The target was a redoxin family protein from an Actinomycetes bacterium.

Target sequence: MYRKFLKSAIVLTVFYFNSTPLFSAVVGNDMPICKITPLGETTSEELQKYKGQVIYVDFWASWCVPCMHSFPFLNEMHEQLKEKGLQIVAINMDENLEDAKAFLEKIPAKFKVVTDASTTAQCAKDFDVTAMPSSYLIDRKGIIHKVHLGFRSEDTNILRTEVEKLLSQK

Starting minibinder: DEADRRAKEEALRRLDELAEKHGDIWELKHKPELKRETKALMKIVNEADERMNERRRARGLPPQ

Modelled complex:
């Protein structure tokens, strides 16, 4: 009688070993799958296409005044580091695209600006965006290395140093 | 042109004051207030630019 009950317990244990989380937007995890549409285009792509480069993801909106302050820094990094393998991807969170376009007329971006290709803001949900600007530094293997909330001018040296550190890695 | 330039500069200064007041981390839970205030000031900037560019076009000059 004891041997019939032991077999059922072993089967339940096997199911727990096969469960893996698909993704989570925390340091040390794979970046989430995120479908994006470049601003002014209709064809979507996946953020994962940029694996092999160091990816700097920036979530922003036209109503976000600290985002106005971050764009000159992001432009400078793009110009200095793009040939070393930096890809900056700025994901707009505006509900009305005309607000984003008006922002960019005043504060031009030299880097890639995109929208979320989903109708549900799925990128922001999967990255767990709770504030703006929110930045994600992703290494060449697609692993999240740093999450940075907000933007102050004092942050620029730290952020550039982290980017350059990842760019030096294979 | 001078009056519009001053209105634009004042609105930009007030946008910077808004960022100093609310800090460098703009939480999404505060979006209604921050969006309303920011859009009001950006409207002043955009309308000043539009008026200045309209006068430049009337004079045969390129936009600024």
């Amino acid at each position: 009688m004891y041997r019939k009950f032991l077999k059922s317990a072993i089967v339940l244990t096997v199911f727990y070993f096969n469960s893996t989380p698909l993704f989570s937007a925390v340091v040390g995890n794979d970046m989430p799958i995120c479908k994006i549409t470049p601003l002014g285009e209709t064809t979507s792509e996946e953020l994962q296409k940029y694996k092999g480069q160091v990816i700097y993801v920036d979530f922003w909106a036209s109503w976000c005044v600290p985002c106005m302050h971050s764009f000159p820094f992001l432009n400078e990094m793009h110009e200095q580091l793009k040939e070393k393998g930096l890809q900056i991807v700025a994901i707009n969170m505006d509900e009305n695209l005309e607000d984003a376009k008006a922002f960019l007329e005043k504060i031009p971006a030299k880097f890639k600006v995109v929208t979320d290709a989903s109708t549900t803001a799925q990128c922001a949900k999967d990255f767990d965006v709770t504030a703006m600007p929110s930045s994600y530094l992703i290494d060449r293997k697609g692993i999240i290395h740093k999450v940075h909330l907000g933007f102050r001018s004092e942050d620029t040296n730290i952020l550039r140093t982290e980017v350059e550190k990842l760019l030096s890695q294979k | 042109d001078e009056a519009d330039r001053r209105a634009k500069e004042e609105a930009l200064r007030r946008l910077d004051e808004l960022a100093e007041k609310h800090g460098d981390i703009w939480e999404l839970k505060h979006k209604p207030e921050l969006k309303r205030e920011t859009k009001a000031l950006m409207k002043i900037v955009n309308e000043a630019d539009e008026r200045m560019n309209e006068r430049r076009r009337a004079r045969g000059l390129p936009p600024q």

All structures and effects on binding were computed, and none was measured.

## Variant 1

The starting binder, the first reference, received p.Leu28Met, p.Lys39Leu and p.Asn46Asp. Its loop residue Leu28 had rested against target Trp63, Val129, Thr130 and Met132. In helix 2, Lys39 had paired with target Asp99, and Asn46 had grazed Ala102 and Lys106.

The variant seemed, in the prediction, to bind about as strongly as the reference. Met28 lost Val129, and Leu39 traded a salt bridge for packing on Trp63 and Asp99. Asp46 took over Lys106 from binder Asp49, while binder Asp16 lost its hydrogen bond to His69. Gains and losses may have cancelled.

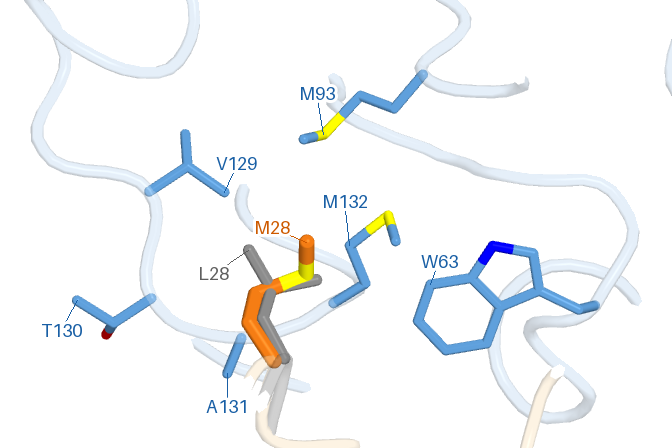
The edit p.Leu28Met near target Trp63, Val129 and Met132, with the old side chain gray, the new one orange and target residues blue. Throughout, dashed lines are the polar contacts of just the one model drawn; the text follows the consensus of the predictions, so the two can differ.

## Variant 2

The edit p.Glu27Thr replaced a loop residue that only brushed target Thr130 and Ala131. It was likely a large setback for predicted binding. No reliable complex emerged, which such faint contacts did not explain.

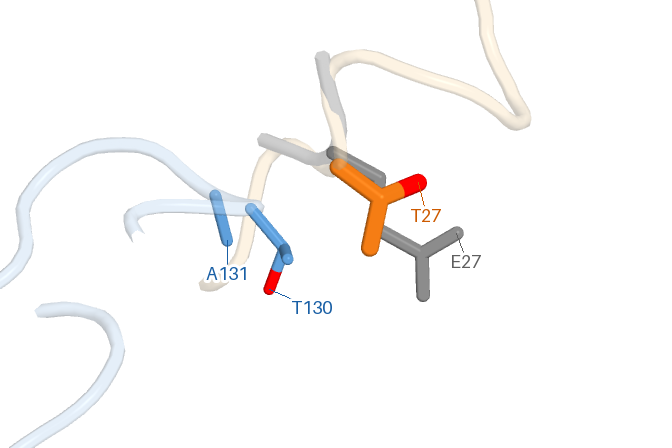
The edit p.Glu27Thr beside target Thr130 and Ala131.

## Variant 3

This variant combined p.Ala19Asp in helix 1, p.Asp24Gly in the loop and p.Lys31Arg in helix 2. Ala19 had touched target Val65. Asp24 had lain against Phe151 and Arg152, with a backbone hydrogen bond to Phe151. Lys31 had contacted Trp63 and paired with Glu95.

The predicted outcome was a large gain in binding, and this variant became the reference. Asp19 reached target Pro66 as well as Val65, Gly24 kept only the backbone bond, and Arg31 preserved the lysine's contacts. Binder Leu15 also met Val65. Helix 1 may have settled more closely, but no edit could be credited individually.

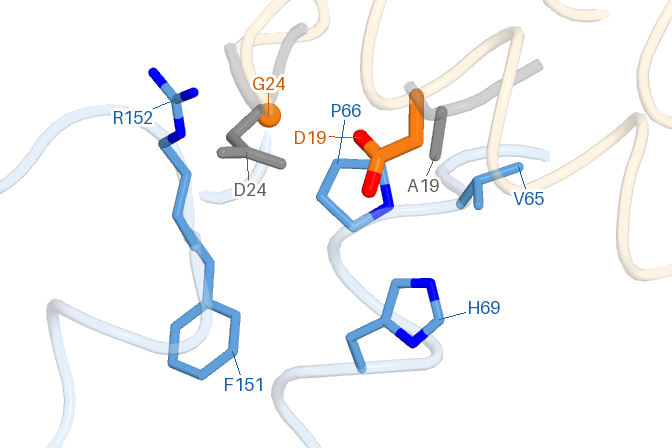
The edits p.Asp24Gly and p.Ala19Asp near target Val65, Pro66, Phe151 and Arg152.

## Variant 4

The edit p.Glu27Thr was repeated on the new reference, where Glu27 still skimmed target Thr130 and Ala131. This binder was expected to bind less avidly. Thr27 made the same faint contacts, but binder Arg31 lost its salt bridge to Glu95, suggesting an indirect effect.

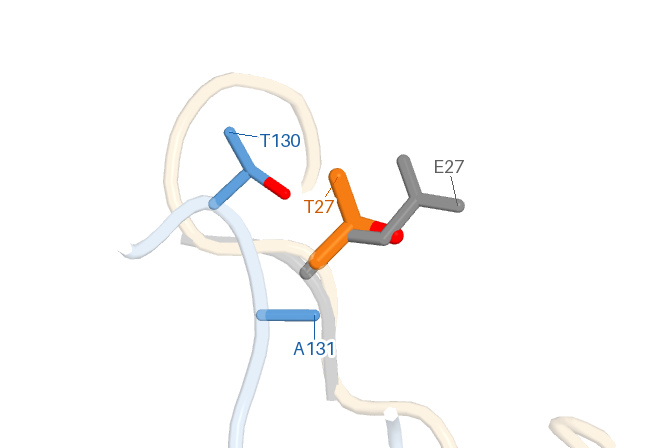
The edit p.Glu27Thr with target Thr130 and Ala131.

## Variant 5

The edit p.Gly24Leu added a side chain where the loop's backbone bonded to target Phe151. The sequence was predicted to bind far more loosely, and could not be placed with confidence. Glycine and aspartate, both accommodated here, adopt unusual turn geometries more readily than leucine, which may have strained or crowded the loop.

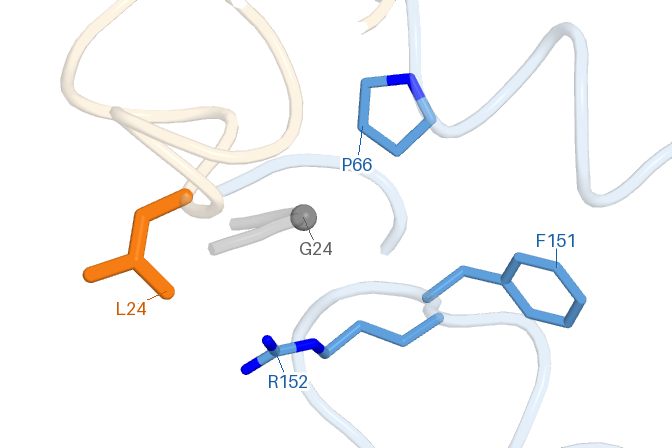
The edit p.Gly24Leu, laid onto the reference's pose, near target Pro66, Phe151 and Arg152.

## Variant 6

The edit p.Leu28Asn altered the loop residue nestled among target Trp63, Val129, Thr130 and Met132, with its backbone bonded to Thr130. The modelled variant appeared to bind far less strongly than the reference. Its position on the target was uncertain. A small polar amide probably suited this largely nonpolar patch poorly, whereas methionine had been tolerated in variant 1.

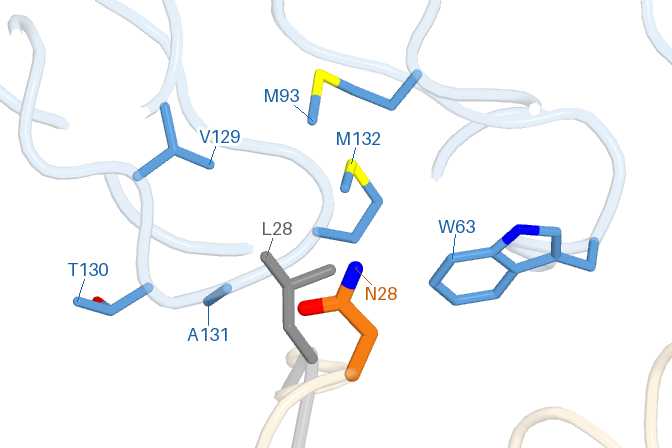
The edit p.Leu28Asn among target Trp63, Val129, Thr130 and Met132.

## Variant 7

The edit p.Asp19Glu lengthened the helix 1 side chain lying against target Val65 and Pro66. It was likely a setback for computed binding. Glu19 left Val65 and hydrogen-bonded to His69, which binder Asp16 relinquished. Binder Trp26 lost Cys64 and Val65, although Leu28 gained Ala131 and Lys39 gained Trp63. The extra methylene may have nudged the binder out of its seat.

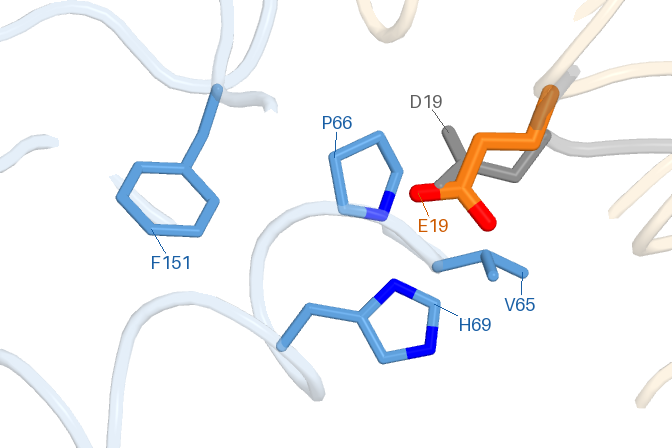
The edit p.Asp19Glu near target Val65, Pro66 and His69.

## Variant 8

The edit p.Arg31Tyr replaced a helix 2 residue that lay against target Trp63 and paired with Glu95. The predicted outcome was a loss of binding. Tyr31 touched Trp63 and Met132 but could form no salt bridge, and binder Leu28 lost Trp63, Val129 and Met132. The ring apparently both sacrificed a charge pair and displaced its neighbour.

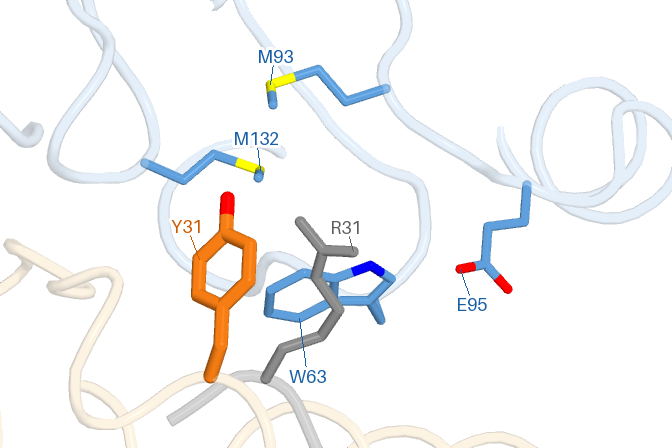
The edit p.Arg31Tyr near target Trp63, Glu95 and Met132.

## Variant 9

The edit p.Gly23Met enlarged a loop residue in marginal contact with target Arg152. The binder was expected to bind about as avidly as the reference. Met23 likewise only grazed Arg152, so the added bulk probably found little to grip.

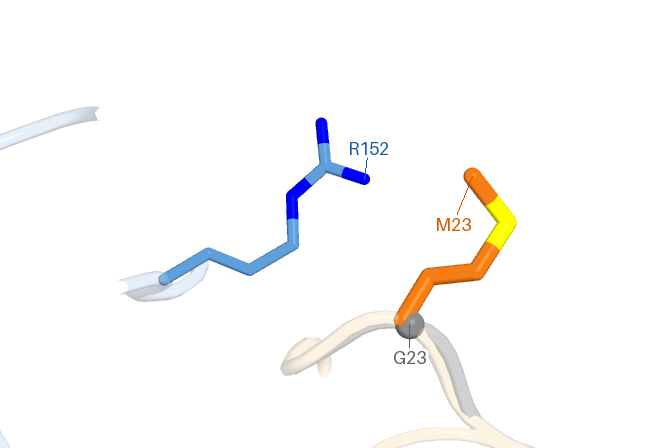
The edit p.Gly23Met beside target Arg152.

## Variant 10

This variant carried p.Asp16Tyr, p.Ile25Thr and p.Lys35Phe. Asp16 in helix 1 had hydrogen-bonded to target His69, and Ile25 in the loop had touched Gly150. Lys35 in helix 2 had contacted Trp63 and paired with Glu95.

The sequence was predicted to bind far more loosely. No dependable arrangement was found. Removing charged partners and shrinking a nonpolar side chain could each have contributed, but their effects were inseparable.

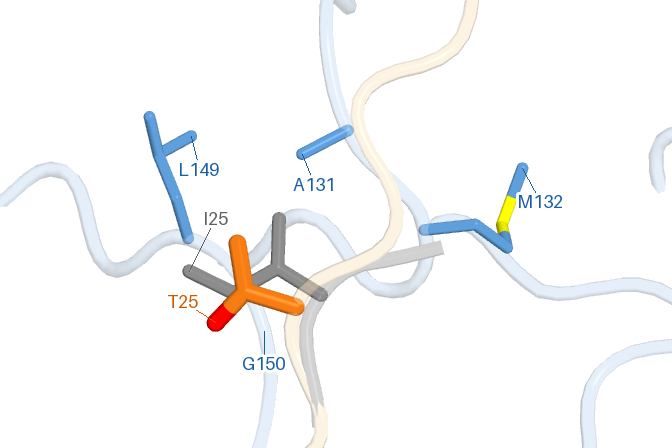
The edit p.Ile25Thr near target Ala131, Met132, Leu149 and Gly150.

## Variant 11

The edit p.Thr38Ile changed a helix 2 residue that leaned on target Trp63 and hydrogen-bonded to its backbone. The variant seemed, by computation, to bind far less strongly than the reference. It had no credible docked position. Isoleucine keeps threonine's branching but is larger and lacks the hydroxyl, so it probably left that backbone group without a partner.

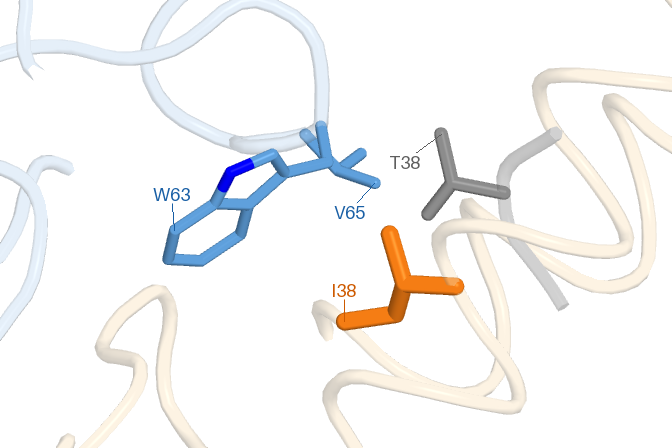
The edit p.Thr38Ile beside target Trp63 and Val65.

## Variant 12

The edit p.Trp26Phe reduced the loop ring that covered target Trp63, Cys64, Val65, Pro66 and Met132, and whose backbone bonded to Met132. It was likely an improvement in predicted binding, and this variant became the reference.

Phe26 gave up packing against Met132 but retained the backbone bond and the other contacts, while binder Thr38 gained Val65. The smaller ring may have let the partners sit closer together.

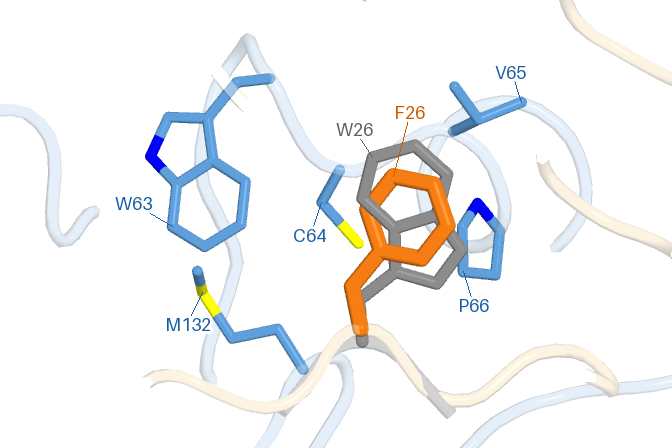
The edit p.Trp26Phe against target Trp63, Cys64, Val65, Pro66 and Met132.

## Variant 13

This variant joined p.Asp19Ala, p.Leu28Arg and p.Asn46Tyr. Asp19 had touched target Val65 and Pro66 and, in this reference, hydrogen-bonded to His69. Leu28 had occupied the patch between Trp63 and Met132, and Asn46 had brushed Lys106.

The predicted outcome was a large loss of binding. The modelled complex was too uncertain to interpret. A charge in Leu28's nonpolar site was a plausible cause, consistent with variant 6, though the other edits could have contributed.

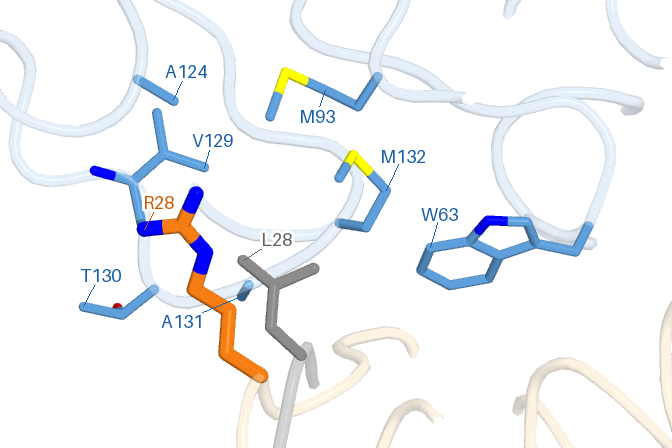
The edit p.Leu28Arg among target Trp63, Val129, Thr130 and Met132.

## Variant 14

The edit p.His30Asp changed a loop residue with no lasting target contact. The binder was expected to bind about as avidly as the reference. Asp30 also stayed clear of the target, which probably made its charge unimportant.

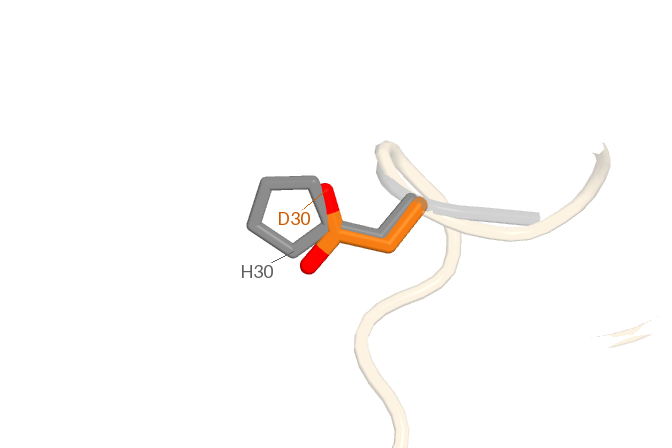
The edit p.His30Asp, with no target residue close enough to be drawn.

## Variant 15

The edit p.Glu27Thr was next made beside Phe26, with Glu27 again at the fringe of target Thr130 and Ala131. The sequence was predicted to bind with essentially unchanged tightness. Thr27 settled against Ala131, while binder Leu28 lost Met132. The edit's cost evidently depended on the surrounding sequence, for reasons the contacts left unclear.

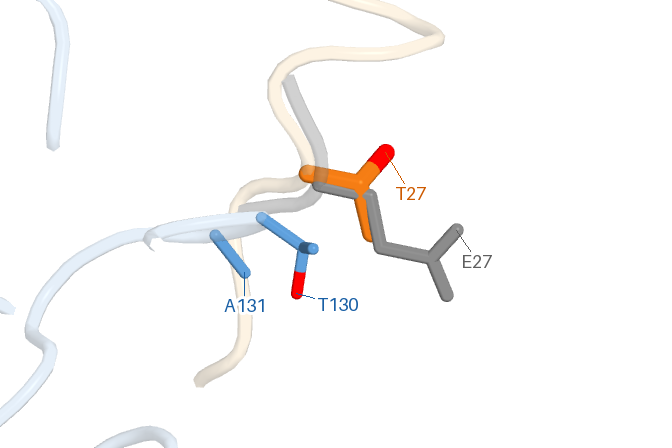
The edit p.Glu27Thr next to target Thr130 and Ala131.

## Variant 16

This variant combined p.Ile25Leu, p.Glu27Thr and p.Asn53Glu. In the loop, Ile25 had touched target Leu149, and Glu27 had skimmed Thr130 and Ala131. Asn53 in helix 2 had no persistent partner.

The modelled variant seemed to bind about as strongly as the reference. Leu25 spread across target Ala131, Leu149 and Gly150, Thr27 met Ala131, and Glu53 remained unengaged. Binder Leu28 again lost Met132, as it had with p.Glu27Thr alone.

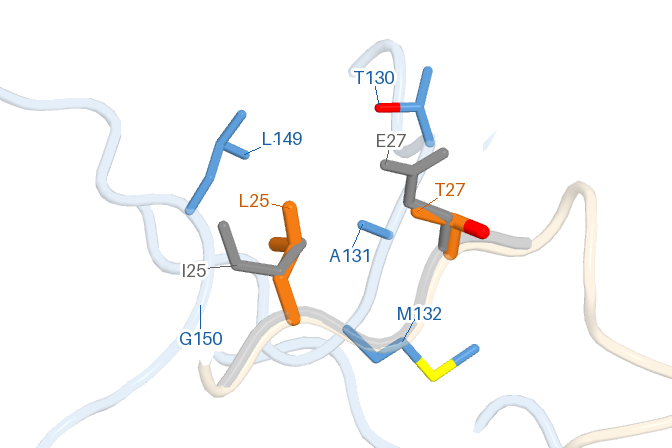
The edits p.Ile25Leu and p.Glu27Thr near target Thr130, Ala131, Leu149 and Gly150.

## Variant 17

The edit p.Ile25Leu was made alone, at the loop's contact with target Leu149. It was likely a wash for predicted binding. Leu25 added Ala131 and Gly150 without evident benefit, suggesting that either isomer served here.

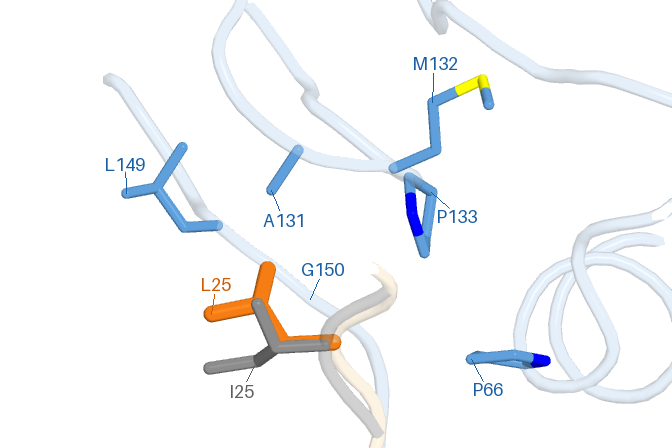
The edit p.Ile25Leu near target Ala131, Leu149 and Gly150.

## What the predictions favored

The best design was variant 12, carrying p.Ala19Asp, p.Asp24Gly, p.Trp26Phe and p.Lys31Arg. It had a confidently modelled interface and was predicted to bind far more strongly than the starting binder.

Final sequence: DEADRRAKEEALRRLDELDEKHGGIFELKHRPELKRETKALMKIVNEADERMNERRRARGLPPQ

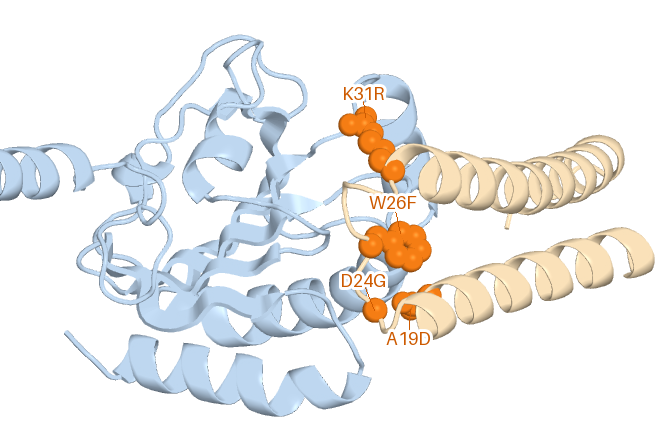
The final complex, with the target pale blue, the binder pale orange and side chains that differ from the start shown as orange spheres.

The predictions favored a binder loop that laid its backbone against target Phe151, Met132 and Thr130, from positions 24, 26 and 28 respectively. The best loop had glycine at 24, an aliphatic residue at 25, phenylalanine rather than tryptophan over the target's Trp63 to Pro66 stretch, and nonpolar leucine at 28.

Binder helix 2 flanked target Trp63 with Arg31, Leu34, Lys35 and Thr38. A positive charge was favored at 31, facing target Glu95, and a small hydroxyl-bearing residue at 38. Binder Lys39 and Asp49 paired with target Asp99 and Lys106. In helix 1, Leu15 and Asp19 covered target Val65, while Asp16 and Asp19 engaged His69.

The predictions argued against leucine at binder position 24, polar residues at 28, glutamate at 19, tyrosine at 31 and isoleucine at 38. Threonine at 27 never helped and sometimes hurt, whereas positions 23 and 30 tolerated the substitutions tried.